# Substitutions in an antibody Fv against the exodeoxyribonuclease 7 small subunit

The target is the small subunit of exodeoxyribonuclease 7 from Alphaproteobacteria, part of an enzyme that degrades single-stranded DNA. The site is mostly helical and combines the protein's N-terminus with a stretch rich in alanine, leucine and charged residues.

Target sequence: MADDIAEMSFEAAMAELEKLVTQLDSGDVPLEESIALYERGALLKAHCEAKLKAAEERVEQITLRDGQPTGTTRSDVS

Starting antibody Fv: VH: EVTLKESGPALVKPTQTLTLTCTFSGFSLTTSFIGVGWIRQPPGKALEWLANIGWDDKKYYNPSLKNRLTISKDTSKNQVVLTMTNMDPVDTATYYCARSFMGFLDVWGQGTMVTVSS VL: DIQMTQSPSSLSASVGDRVTITCLASEDISILLAWYQQKPGKAPKLLIYAAGFLQSGVPSRFSGSGSGTDYTLTISSLQPEDFATYYCQQVKKTPHTFGGGTKVEIK

Each effect reported here is judged from a predicted complex, so structures and outcomes alike are computed rather than measured. Numbering is sequential along each chain. Antibody residues are labelled heavy or light, and residues without a chain label belong to the target.

At the start, heavy Met102 in CDR-H3 lies among Met1, Ala2, Ile5, Arg40 and Leu43. CDR-H1 meets Glu32, Glu33, Ala36 and Arg40, CDR-H2 touches Met1, and the light chain reaches both the N-terminal segment and the stretch from Glu39 to Ala46. Each candidate is compared with the parent sequence, meaning the best design so far.

## 1. Heavy F101Y

If heavy F101Y is made in this binder, predicted binding drops sharply. In the parent sequence, this CDR-H3 phenylalanine rests against Ala36 and Glu39, whereas the candidate cannot be placed reliably on the target. Tyrosine adds only a hydroxyl, which suggests that the ring's surroundings lack either the room or a hydrogen-bonding partner for it.

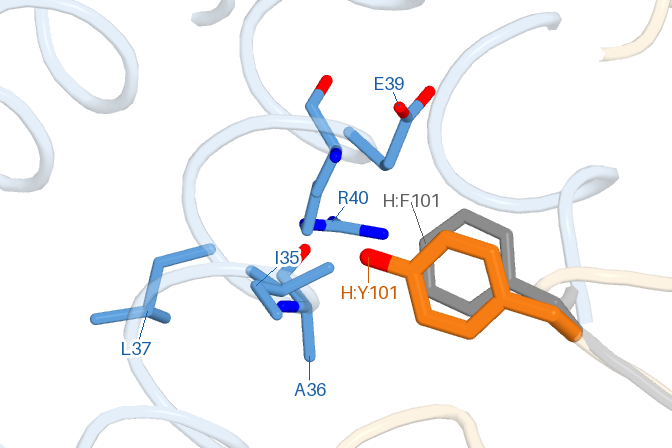
Heavy F101Y is laid onto the parent's pose near target Ala36 and Glu39, with the old side chain gray, the new one orange and target residues blue. In every panel, a dashed line is a polar contact in that particular model; the text goes by what most predictions agree on, which may be fewer bonds.

## 2. Heavy Y60P

On the computed evidence, heavy Y60P is a large loss for binding. The CDR-H2 tyrosine lies against Met1, and with proline no dependable complex emerges. Proline removes the aromatic surface and also restricts the backbone, so either lost packing or a distorted loop could be responsible.

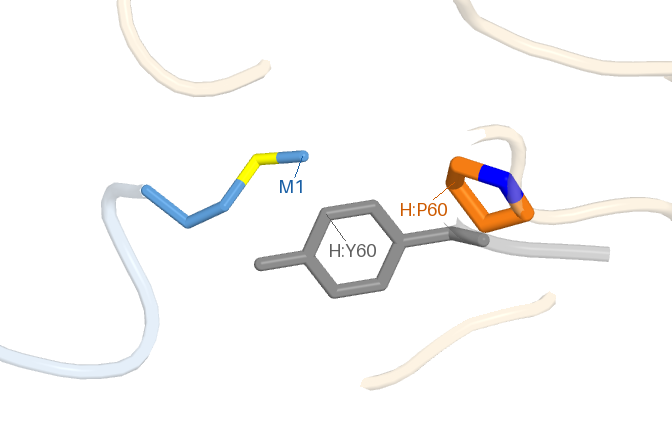
Heavy Y60P is shown beside target Met1.

## 3. Heavy G103L

The heavy G103L candidate is expected to bind far more weakly than the parent sequence. This CDR-H3 glycine only grazes Met1, yet leucine leaves the binding arrangement uncertain. Glycine fits tight spaces and adopts backbone angles that other residues resist, and either property may matter here despite the slight contact.

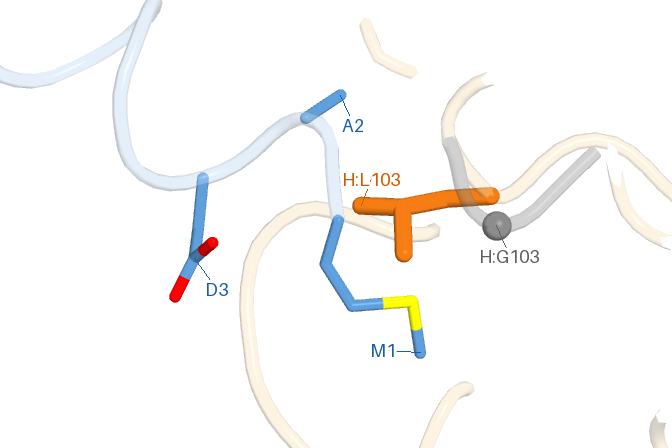
Heavy G103L is overlaid on the parent's pose near target Met1, Ala2 and Asp3.

## 4. Heavy M102D

Between heavy M102D and the parent sequence, the predicted advantage lies overwhelmingly with the parent. Methionine packs against Met1, Ala2, Ile5, Arg40 and Leu43, while its backbone hydrogen-bonds to that of Ala2. The candidate has no trustworthy placement. A plausible reading is that the short aspartate gives up packing and holds its charge in a largely nonpolar spot.

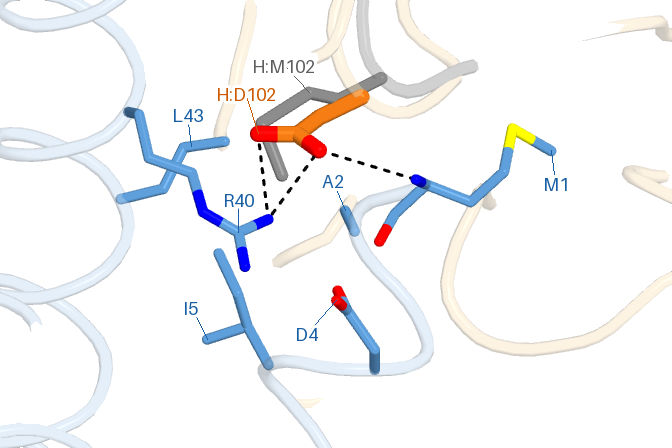
Heavy M102D appears among target Met1, Ala2, Ile5, Arg40 and Leu43.

## 5. Heavy M102E

The heavy M102E candidate shows better predicted binding and becomes the parent sequence. Glutamate keeps the backbone hydrogen bond and the packing against Met1, Ala2 and Leu43. It adds a salt bridge to Arg40 and a further hydrogen bond to the Ala2 backbone, and heavy Phe104 now meets Leu43.

These gains apparently outweigh the lost Ile5 contact and the nearby negative charge of Asp4. Glutamate is just one methylene longer than aspartate, so reach probably decides whether an acid is useful here.

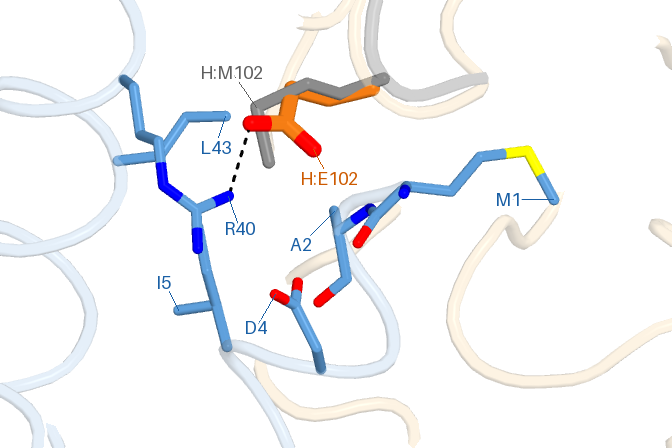
Heavy M102E is shown with target Met1, Ala2, Asp4, Arg40 and Leu43.

## 6. Light K92A

Modelling suggests that light K92A enhances recognition of the target, and the substitution is carried forward. The CDR-L3 lysine packs against Ala6, whereas alanine merely brushes Asp3 and Ala6. The gains appear elsewhere: light Ser30 hydrogen-bonds to His47, the light Thr94 backbone bonds to Asp3, and heavy Phe33 reaches Leu37. Removing a long, charged side chain may let the surrounding surfaces settle together.

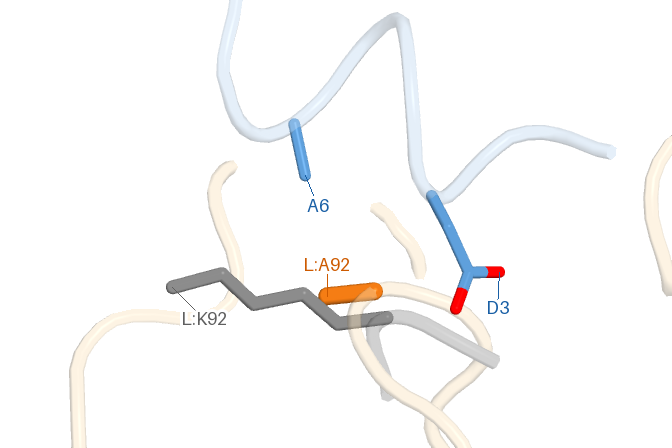
Light K92A is shown beside target Asp3 and Ala6.

## 7. Heavy F104M

If heavy F104M is introduced, predicted binding goes down. Both side chains touch Leu43 from CDR-H3, but the candidate loses the contact between light Phe53 and Ala42. The rigid ring may support the neighboring interface better than a flexible methionine does.

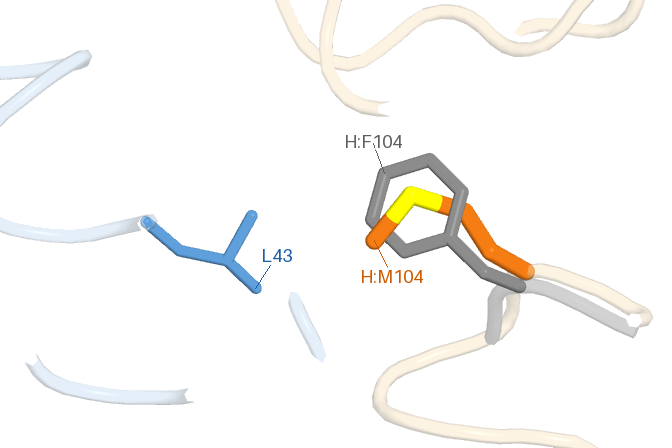
Heavy F104M appears next to target Leu43.

## 8. Heavy E102F

As modelled, heavy E102F is a severe loss for binding. Phenylalanine cannot reproduce glutamate's salt bridge to Arg40 or its side-chain hydrogen bond to Ala2, and no convincing complex is obtained. Taken together, the residues tried here suggest a position that needs a long, slender, flexible side chain, with aspartate too short and phenylalanine too bulky.

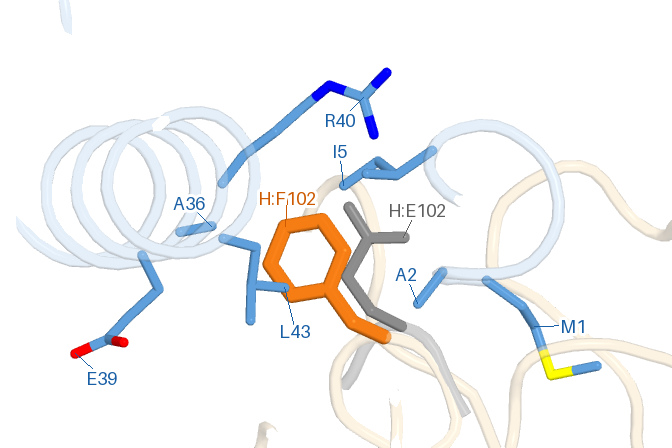
Heavy E102F is shown among target Met1, Ala2, Arg40 and Leu43.

## 9. Heavy F101W

The heavy F101W candidate is expected to bind more weakly than the parent sequence. Tryptophan keeps the Glu39 contact but trades Ala36 for Leu43. Light Leu32 gains packing against Leu43, and light His96 against Asp3. However, the hydrogen bonds from the heavy Ser32 backbone to Glu33 and from light Tyr49 to Glu39 disappear, as does the packing of heavy Glu102 against Ala2. Since tyrosine also fares worse, this space seems sized for phenylalanine.

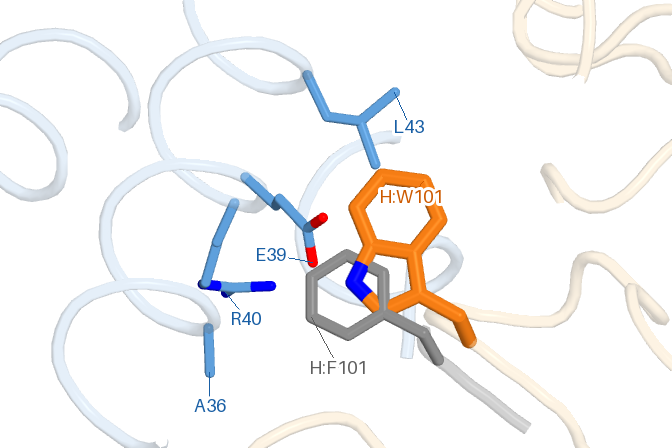
Heavy F101W is shown with target Ala36, Glu39, Arg40 and Leu43.

## 10. Light L32F

Between light L32F and the parent sequence, the predicted advantage goes to the candidate, which becomes the new parent. The CDR-L1 leucine touches Ala2 and Ala6, and phenylalanine extends this patch to Ile5 and His47. Light His96 also gains packing against Asp3, and heavy Glu102 no longer lies close to Asp4. The broad ring probably helps by spanning the gap between the two segments of the site.

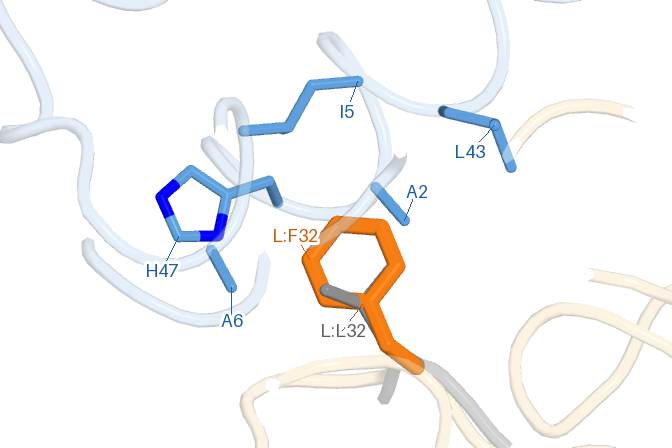
Light L32F appears among target Ala2, Ile5, Ala6 and His47.

## 11. Light S30D

The light S30D candidate shows poorer predicted binding. Aspartate preserves the CDR-L1 serine's hydrogen bond to His47 and also packs against that residue, but light Phe32 loses its own contact with His47. The new side chain may be competing with a more useful neighbor for the same histidine.

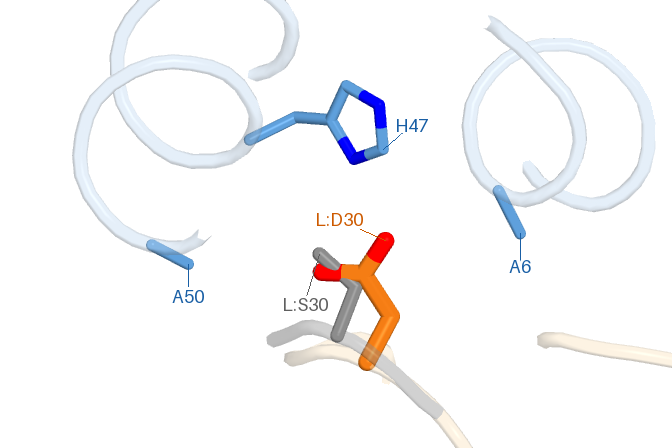
Light S30D is shown near target Ala6, His47 and Ala50.

## 12. Heavy F33D

Modelling suggests that heavy F33D hinders recognition of the target. The CDR-H1 phenylalanine covers Ala36, Leu37 and Arg40, and aspartate replaces this packing with a salt bridge to Arg40. Heavy Glu102 meanwhile loses its packing against Ala2 and again lies near Asp4. Because Arg40 already has an acidic partner in the parent sequence, a second one probably cannot repay the lost nonpolar contact.

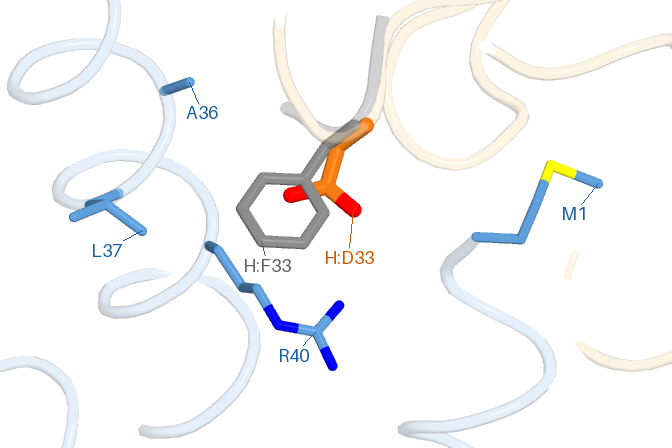
Heavy F33D is shown with target Ala36, Leu37 and Arg40.

## 13. Light S30N

If light S30N is made, predicted binding falls. Asparagine hydrogen-bonds to His47 as serine does, yet heavy Asn52 loses contact with Met1 and light Phe53 with Ala42. The local contacts do not explain the result, although these distant losses could reflect a small shift of the whole antibody.

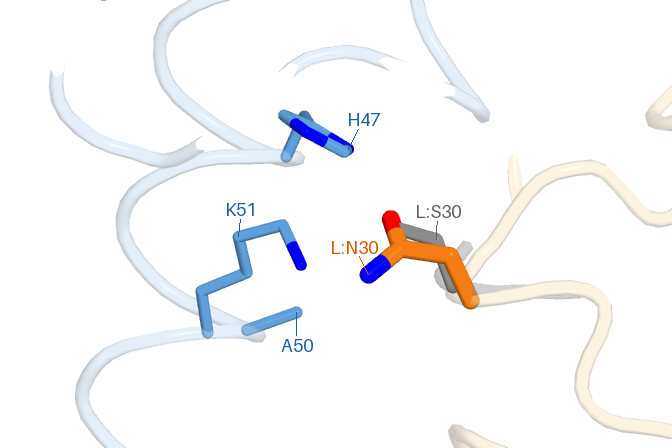
Light S30N appears beside target His47, Ala50 and Lys51.

## 14. Light S30K

On the computed evidence, light S30K is a loss for binding. Lysine gives up the hydrogen bond to His47, forms one to the Ala6 backbone and packs against both residues, while light Tyr49 gains contact with Leu43. Added contacts therefore need not improve a design. Acidic, neutral and basic replacements all trail serine, which points to its small size as the likely advantage.

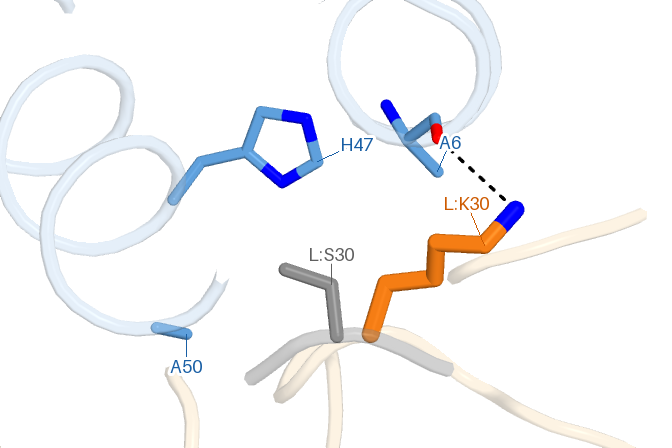
Light S30K is shown near target Ala6, His47 and Ala50.

## 15. Light H96N

The light H96N candidate is expected to bind about as well as the parent sequence, which is retained. The CDR-L3 histidine touches Met1 and Asp3 and hydrogen-bonds to the latter, whereas asparagine scarcely reaches Met1. Heavy Glu102 loses its side-chain bond to the Ala2 backbone and sits near Asp4, and light Thr94 loses its bond to Asp3. The contacts do not explain why these losses are tolerated.

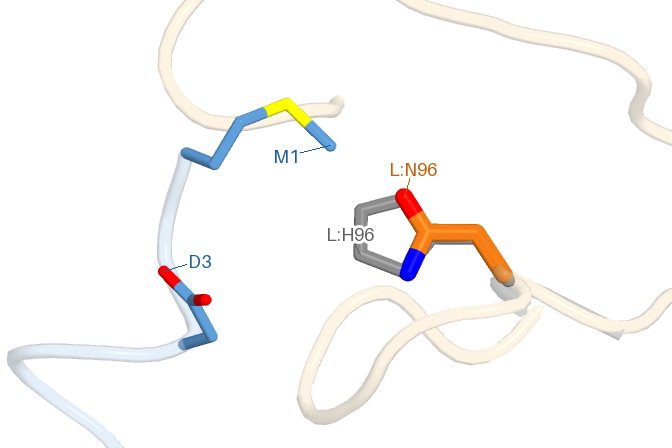
Light H96N is shown beside target Met1 and Asp3.

## The resulting design and the target's preferences

The best design combines heavy M102E, light K92A and light L32F. Its interface is modelled with confidence, and its predicted binding is far better than that of the start.

Final sequence: VH: EVTLKESGPALVKPTQTLTLTCTFSGFSLTTSFIGVGWIRQPPGKALEWLANIGWDDKKYYNPSLKNRLTISKDTSKNQVVLTMTNMDPVDTATYYCARSFEGFLDVWGQGTMVTVSS VL: DIQMTQSPSSLSASVGDRVTITCLASEDISIFLAWYQQKPGKAPKLLIYAAGFLQSGVPSRFSGSGSGTDYTLTISSLQPEDFATYYCQQVAKTPHTFGGGTKVEIK

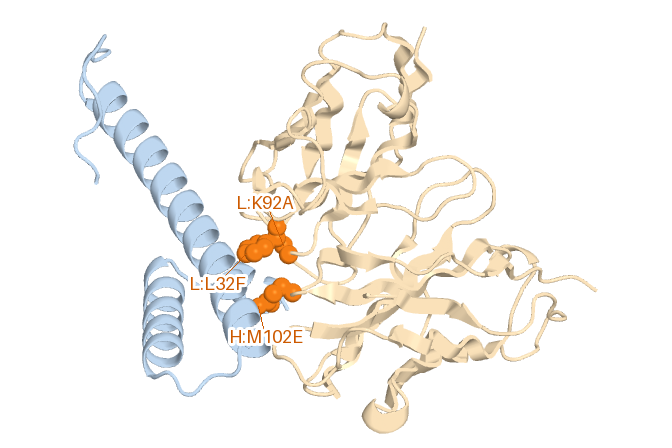
The whole final complex is shown with the target pale blue, the antibody pale orange and the side chains that differ from the start as orange spheres.

The predictions favor a long, flexible acid at heavy 102, where glutamate reaches both Arg40 and the target's N-terminal backbone. Around it they favor aromatic packing, with heavy Phe33 and Phe101 around Ala36, heavy Phe104 on Leu43, heavy Tyr60 on Met1, and light Phe32 between the N-terminal helix and His47. Small residues are preferred at heavy 103 (glycine), light 92 (alanine) and light 30 (serine), while light 96 accepts histidine or asparagine.

The same predictions argue against a short acid or a ring at heavy 102, enlarging heavy 101, heavy 103 or light 30, and placing proline at heavy 60. They also disfavor exchanging the ring at heavy 104 for a flexible chain, or the ring at heavy 33 for another salt bridge.